A binder for this site on a Corynebacterium cupin type-2 domain-containing protein has to satisfy two kinds of chemistry at once. Nonpolar side chains on the target's strands offer surface to bury, but they lie among histidines, arginines and loop backbone groups that need polar partners once water is displaced. Every structure and outcome here is computed by a model, and none is measured.

The target sequence is: MSFHDVIAAAPAPVDGDGPAVQRLQTADGVNLIAMRFRAGQSLPDHRAAHPILVQCMEGRVRFSVGDRTETLTPGRVAHLPSMVPHRVDADEDSVFLLSMLT

The starting binder, a 90-residue minibinder, is: EESIEEEIEEAIKSWLYNMLDYLDIEADDELDIYEERGKADEDSIDYLEFIAERLENYMQKFSKKKDPELYEQVKKLYKKFKRVIKIIKQ

This is the structural model for those sequences.
Amino acid sequence: MSFHDVIAAAPAPVDGDGPAVQRLQTADGVNLIAMRFRAGQSLPDHRAAHPILVQCMEGRVRFSVGDRTETLTPGRVAHLPSMVPHRVDADEDSVFLLSMLT
Amino acid sequence: EESIEEEIEEAIKSWLYNMLDYLDIEADDELDIYEERGKADEDSIDYLEFIAERLENYMQKFSKKKDPELYEQVKKLYKKFKRVIKIIKQ
């Protein structure tokens, strides 16, 4: 069993256009990555080698796949198959959790 | 036509500055997955090779002199990606 307080574990914010990124775990079919965004920071179009679940744990981000954009706030989860391009844009200071399904 | 090439170069540099830390973590993750499971998924290998090629293309096309800090970060990350690829494909 592993336990993570994602908001507390997320790294301090960084300068620049992208978020601060912290690996929380690599174990047994799932890798967890926490990210701290300041409002206006983004993770530009990229893809993941594994299926992912993404959640905004605090704040508000826009999650975009092609022409579709979904606003993520606490309580919403998005799933994406491997190798599908996507981007994340923070509208507010946010904590974002990426669960990589290995 | 020259302004198009400058726009492409700036877009690539901007993407790299946003992505370097994340890509570094992804390389570590793929190695850890391989070490845990004893094998790598085909998509993992394809992804790592795709990124390594993009990093190599940057170093070949753009002068170290123009942005030496970014060039050195890209070179370090490229070497890391190549090492991980070598390990997981064995």
């Amino acid at each position: 069993m592993s336990f993570h307080d994602v908001i507390a574990a997320a790294p301090a914010p960084v300068d620049g256009d992208g978020p601060a990124v912290q690996r929380l775990q690599t174990a047994d079919g799932v890798n967890l990555i926490a990210m701290r965004f300041r409002a206006g920071q983004s993770l530009p179009d990229h893809r993941a080698a594994h299926p992912i679940l993404v959640q905004c744990m605090e704040g508000r981000v826009r999650f975009s796949v092609g022409d579709r954009t979904e606003t993520l706030t606490p309580g919403r989860v998005a799933h994406l198959p491997s190798m599908v391009p996507h981007r994340v844009d923070a509208d507010e200071d946010s904590v974002f959790l990426l669960s990589m399904l290995t | 036509e020259e302004s198009i090439e400058e726009e492409i170069e700036e877009a690539i540099k901007s993407w790299l500055y946003n992505m370097l830390d994340y890509l570094d973590i992804e390389a570590d993750d793929e190695l850890d997955i391989y070490e845990e499971r004893g094998k790598a998924d085909e998509d993992s290998i394809d992804y790592l090779e795709f990124i390594a090629e993009r990093l190599e293309n940057y170093m070949q096309k753009f002068s170290k002199k123009k942005d030496p800090e970014l060039y050195e970060q890209v070179k370090k990350l490229y070497k890391k990606f190549k090492r991980v690829i070598k390990i997981i494909k064995q």

Changes are always in the binder, and target residues are identified as such. Each mutant is built from, and compared with, the best design so far, initially the starting binder.

## Mutant 1

What happens with Y to Q at position 22 and R to E at position 37?

Predicted affinity falls, and the mutant cannot be placed reliably. In the binder's first helix, Y22 rests against target M35 and H46, while R37 hydrogen-bonds to the backbone of target T102. Losing the ring, reversing the charge, or both could be responsible.

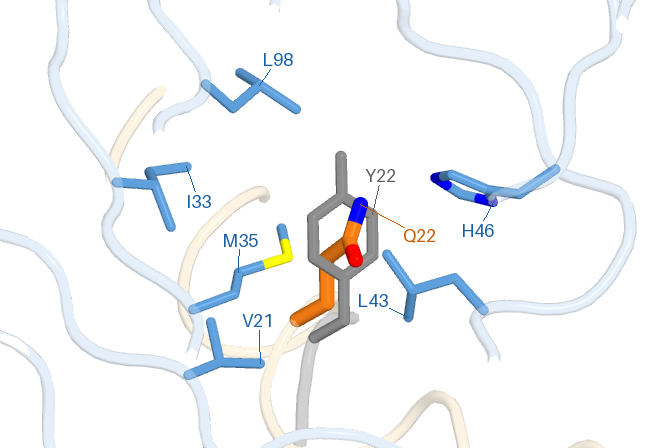
Y to Q at position 22, with the old side chain gray, the new one orange, and target residues including M35 and H46 blue. These views use one predicted model apiece and draw its polar contacts as dashes; the text counts only contacts that most of the models share.

## Mutant 2

How does the binder fare with M to E at position 19 and E to R at position 30?

The modelled interaction gets much weaker, with no trustworthy pose. In the first helix, M19 lies against target P44 and H46, and E30 hydrogen-bonds to target H50. Burying a carboxylate may be costly, and arginine cannot accept a hydrogen bond as glutamate does.

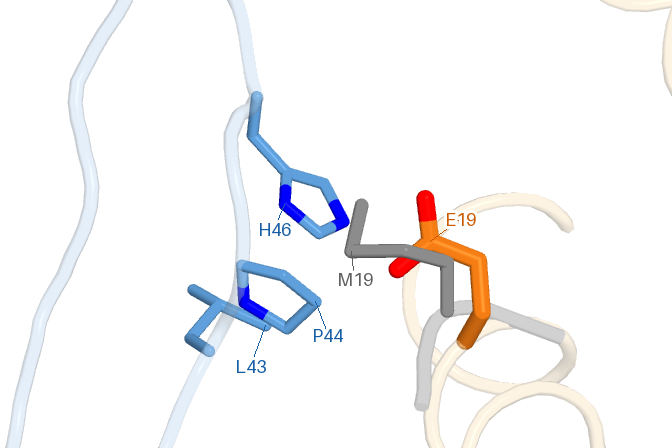
M to E at position 19, with target L43, P44 and H46.

## Mutant 3

What follows from E to K at position 30 and D to N at position 41?

The pair is predicted to be deleterious. K30 only grazes target H50, and the bonds from binder E30 and S44 to that histidine disappear, although D29 gains one to target N31. Loop position 41 makes marginal contact either way, so losing the H50 bonds is a plausible cause.

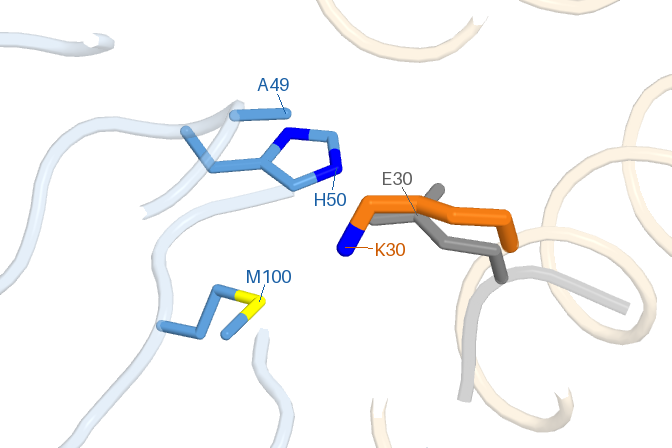
E to K at position 30, with target A49, H50 and M100.

## Mutant 4

What about M to Q at position 19 with D to A at position 43?

Predicted affinity falls sharply, and the binding geometry is uncertain. Glutamine brings a polar amide to where methionine meets target P44 and H46. In the second helix, alanine cannot reproduce the hydrogen bond from D43 to target S82. Either could matter.

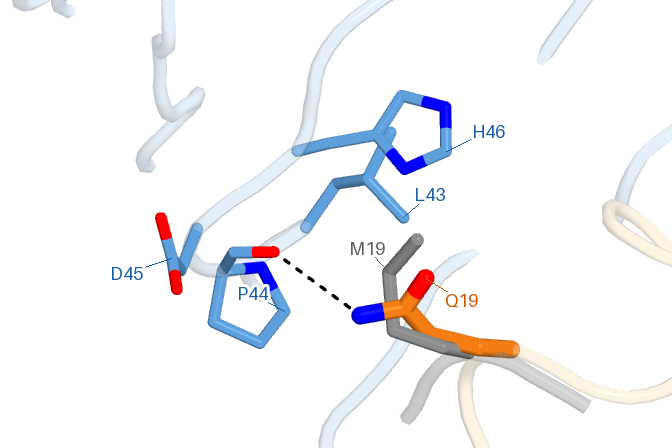
M to Q at position 19, with target L43, P44, D45 and H46.

## Mutant 5

What do D to M at position 28 and D to E at position 29 do?

They are predicted to be neutral. Both first-helix residues face target R23, which position 28 merely brushes before and after. The longer E29 keeps the salt bridge to R23 and adds a hydrogen bond to target N31, without evident benefit. Neither change is kept.

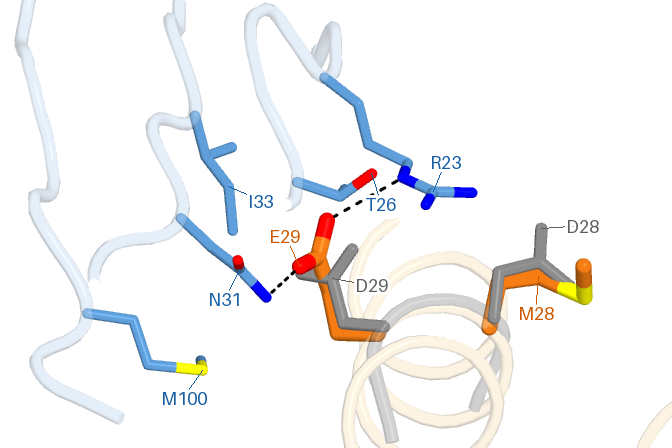
D to M at position 28 and D to E at position 29, with target R23 and N31.

## Mutant 6

How do D to E at position 28 and R to L at position 37 turn out?

They are predicted to be strongly deleterious, leaving no dependable pose. Position 28 has little contact to lose, whereas a leucine side chain cannot replace arginine's hydrogen bond to the target T102 backbone. That makes position 37 the likelier cause, though this is not isolated.

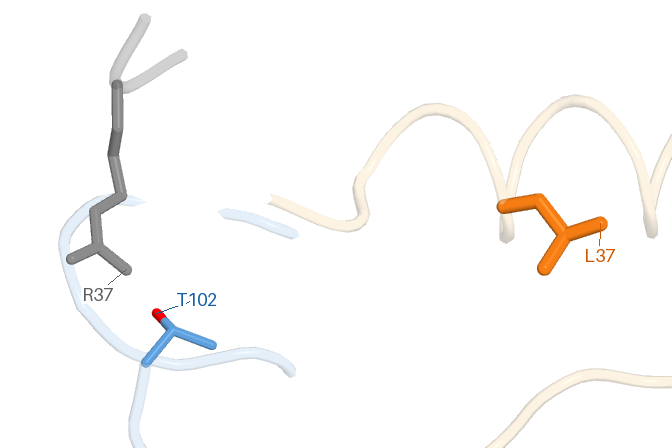
R to L at position 37, overlaid on the earlier design's pose, with target T102.

## Mutant 7

What comes of I to V at position 33 and E to S at position 36?

Predicted affinity holds about steady, and the mutant is set aside. In the first helix, the shorter V33 still reaches target T102 but leaves H50. S36 gives up contact with target A27 and a backbone hydrogen bond to target D28. It also removes a negative charge near D28, which may offset those losses.

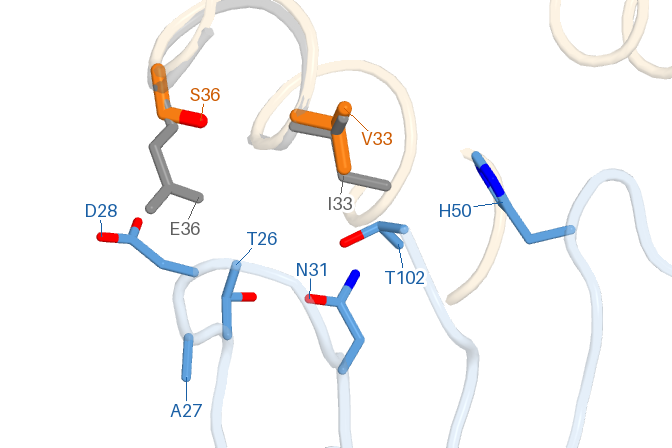
I to V at position 33 and E to S at position 36, with target A27, D28, H50 and T102.

## Mutant 8

What is the effect of W to L at position 15 and D to E at position 43?

The modelled interaction gets weaker. W15, in the first helix, covers target P44 and hydrogen-bonds to the target D45 backbone, while the smaller leucine has no side-chain donor and scarcely reaches either. E43 still bonds to target S82 but loses contact with M83. Both losses may contribute.

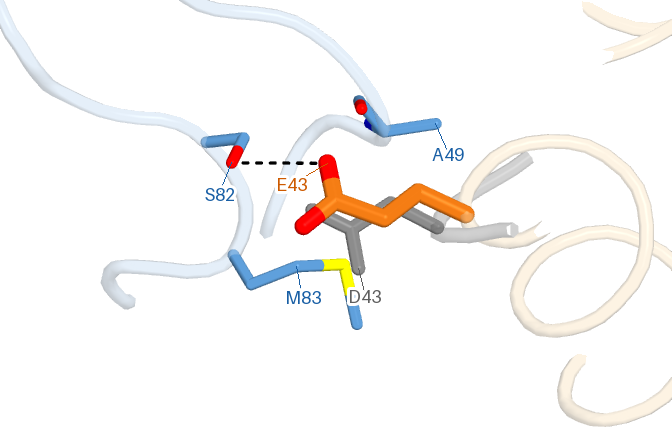
D to E at position 43, with target A49, S82 and M83.

## Mutant 9

What happens when N to Y at position 18 accompanies R to E at position 37?

Predicted affinity drops, and the pose is unreliable. N18, in the first helix, sits against target D17 and P44, where a ring might be crowded. However, E37 also appears in mutant 1 and could account for the decline alone.

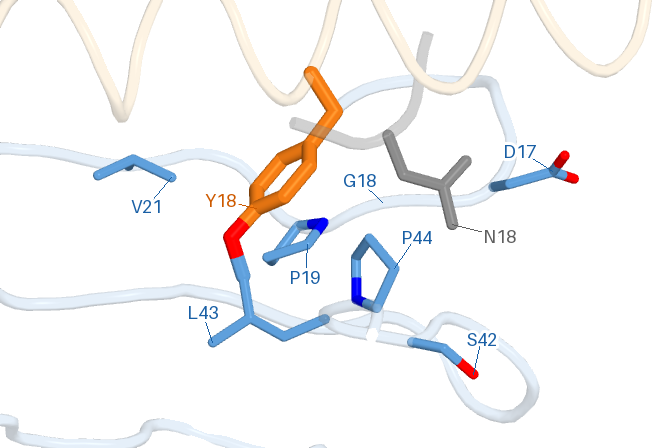
N to Y at position 18, with target D17, S42 and P44.

## Mutant 10

What results from D to N at position 21 and F to E at position 50?

The pair is predicted to be beneficial, and both changes carry forward. Neither original residue has a lasting target contact. N21, in the first helix, can donate a hydrogen bond and makes one to the target P19 backbone. E50, in the second helix, forms a salt bridge with target R47. Either new interaction could explain the gain.

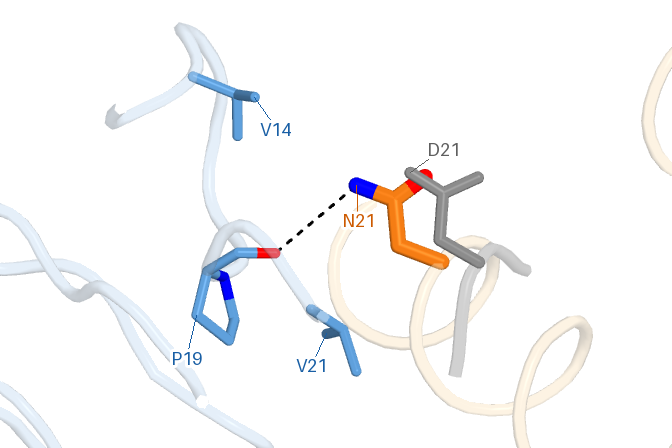
D to N at position 21, with target V14, P19 and V21.

## Mutant 11

How about I to V at position 25 with D to R at position 32?

The modelled interaction is essentially unchanged, so neither is adopted. V25, in the first helix, retains nonpolar contact with target V21 and I33. R32 replaces a salt bridge to target R23 with a pairing of like charges. New contacts, from binder E26 to target M100 and binder D29 to target T26, may compensate.

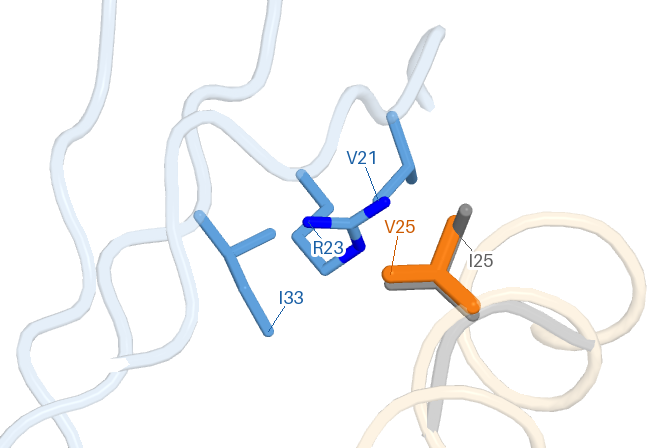
I to V at position 25, with target V21, R23 and I33.

## Mutant 12

What follows N to G at position 18 and I to L at position 33?

Predicted affinity rises, making this the best design so far. G18 gives up hydrogen bonds to target D17 and S42 and only skims those loop and strand residues. L33 keeps target T102 but loses H50. Binder Y17 now meets target D17, and R37 adds contact with T102. Glycine may let the helix settle differently, but the contacts do not clearly explain the gain.

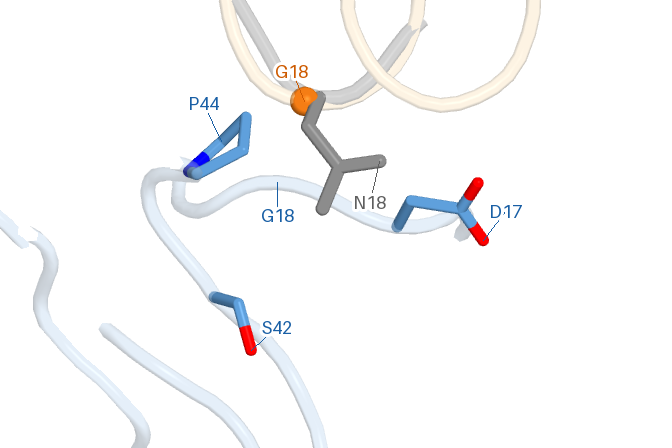
N to G at position 18, with target D17, G18, S42 and P44.

## Mutant 13

What do Y to W at position 22 and D to Y at position 41 bring?

They are predicted to be deleterious. W22 reaches target V21, I33 and M100 but abandons L43 and H46. Y41 settles against target H50 and T102, while binder R37 loses its hold on T102 and binder I25 leaves target I33. The larger rings seem to displace existing contacts as they add their own.

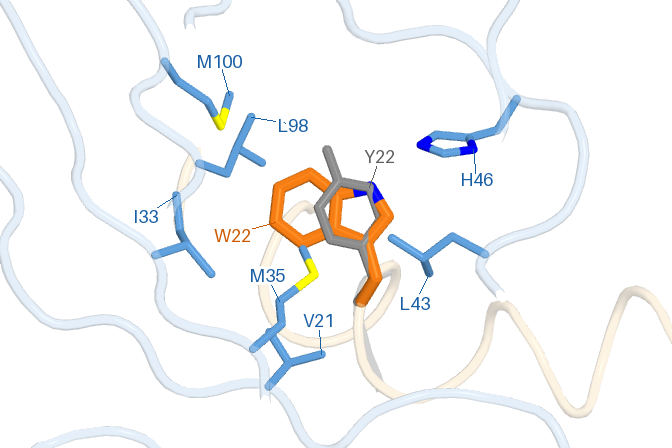
Y to W at position 22, with target V21, I33, M35, L43, H46 and M100.

## Mutant 14

How do M to L at position 19 and D to I at position 29 fare?

The modelled interaction gets stronger, and both are kept. L19 preserves contact with target P44 and H46. I29 trades the salt bridge to target R23 for close contact with R23, N31 and M100. Added nonpolar burial, along with a new bond from binder E26 to the target A49 backbone, may outweigh losses that include N21's bond to target P19.

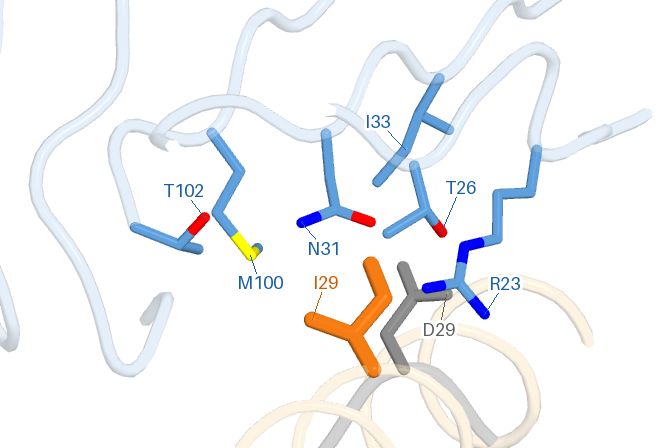
D to I at position 29, with target R23, N31, I33 and M100.

## Mutant 15

What happens with L to N at position 19 and I to Y at position 25?

Predicted affinity declines. N19 hydrogen-bonds to the target P44 backbone but loses leucine's snug fit against P44 and H46. Y25 stays along target V21, Q22 and R23 but no longer meets target I33. New polar bonds apparently fail to repay the lost nonpolar contact.

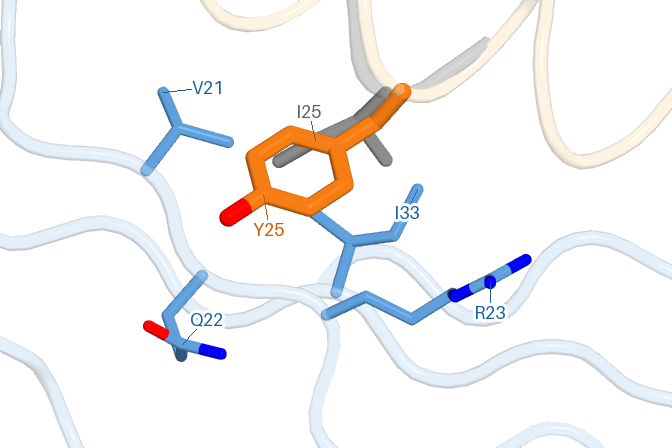
I to Y at position 25, with target V21, Q22, R23 and I33.

## Mutant 16

What about S to R at position 14 and Y to V at position 47?

This combination is predicted to be beneficial and is retained. In the first helix, R14 lies against target D17 in place of serine's hydrogen bond. Their opposite charges may help, though no salt bridge appears. In the second helix, V47 keeps tyrosine's contacts with target A49 and M83, and binder D43 now reaches A49 too, suggesting that a small side chain suffices.

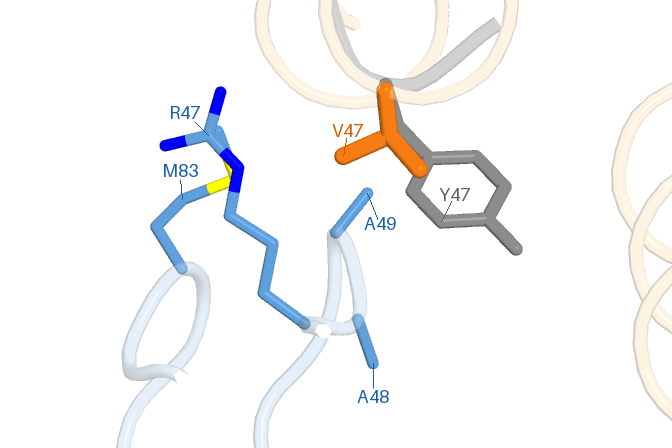
Y to V at position 47, with target R47, A48, A49 and M83.

## Mutant 17

What comes of D to N at position 43 and E to G at position 53?

The outcome is predicted to be neutral, and neither is carried forward. N43 touches target A49 and M83 just as aspartate does, so size may matter more than charge here. Position 53, in the second helix, makes no sustained target contact in either form.

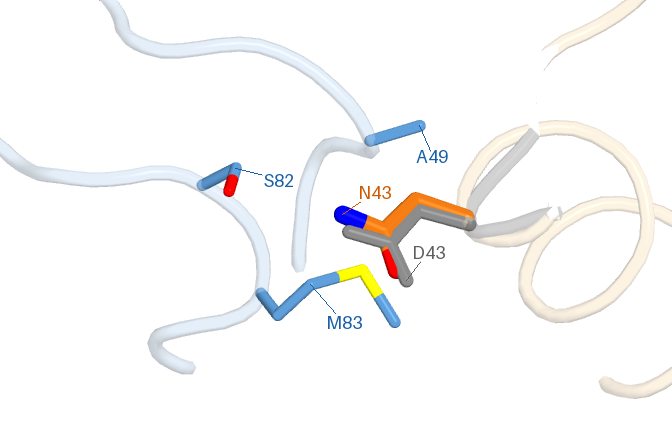
D to N at position 43, with target A49, S82 and M83.

## Mutant 18

What is the effect of L to Y at position 19 and R to A at position 37?

The modelled interaction gets far weaker. Y19 retains target P44 but loses L43 and H46, and A37 no longer reaches target T102. Binder W15 also loses its bond to the target D45 backbone. A poorly fitting ring and a missing arginine could each contribute.

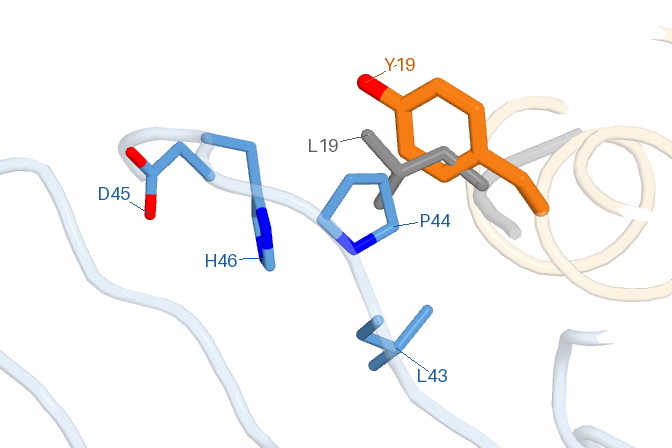
L to Y at position 19, with target L43, P44, D45 and H46.

## What this target wants

The overall best is mutant 16, which has a confidently modelled interface and far higher predicted affinity than the start. It carries R14, G18, L19, N21, I29, L33, V47 and E50.

Its sequence is: EESIEEEIEEAIKRWLYGLLNYLDIEADIELDLYEERGKADEDSIDVLEEIAERLENYMQKFSKKKDPELYEQVKKLYKKFKRVIKIIKQ

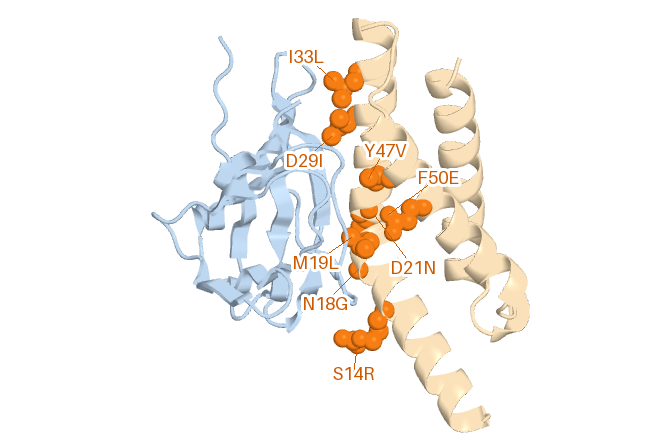
The whole final complex, with the target pale blue, the binder pale orange, and side chains that differ from the start as orange spheres.

Because changes come in pairs, preferences at single positions remain inferences. The predictions favor a nonpolar face on the first helix: W15 over target P44, leucine or methionine at 19 against P44 and H46, and Y22 against M35 and H46. It continues with isoleucine or valine at 25 beside target V21 and I33, I29 reaching target M100, and L33 at target T102.

Around that face, they favor E30 bonding to target H50, R37 bonding to the target T102 backbone, and E50 pairing with target R47. Compact residues suit 43 and 47 beside target A49 and M83. Glycine at 18, N21 by target V21, and R14 by target D17 also belong to favored pairs.

The predictions argue against polar or aromatic residues at 19, replacing W15 or Y22, a large ring at 18 or 25, and a positive charge at 30. Every mutant that gives up R37 has lower predicted affinity.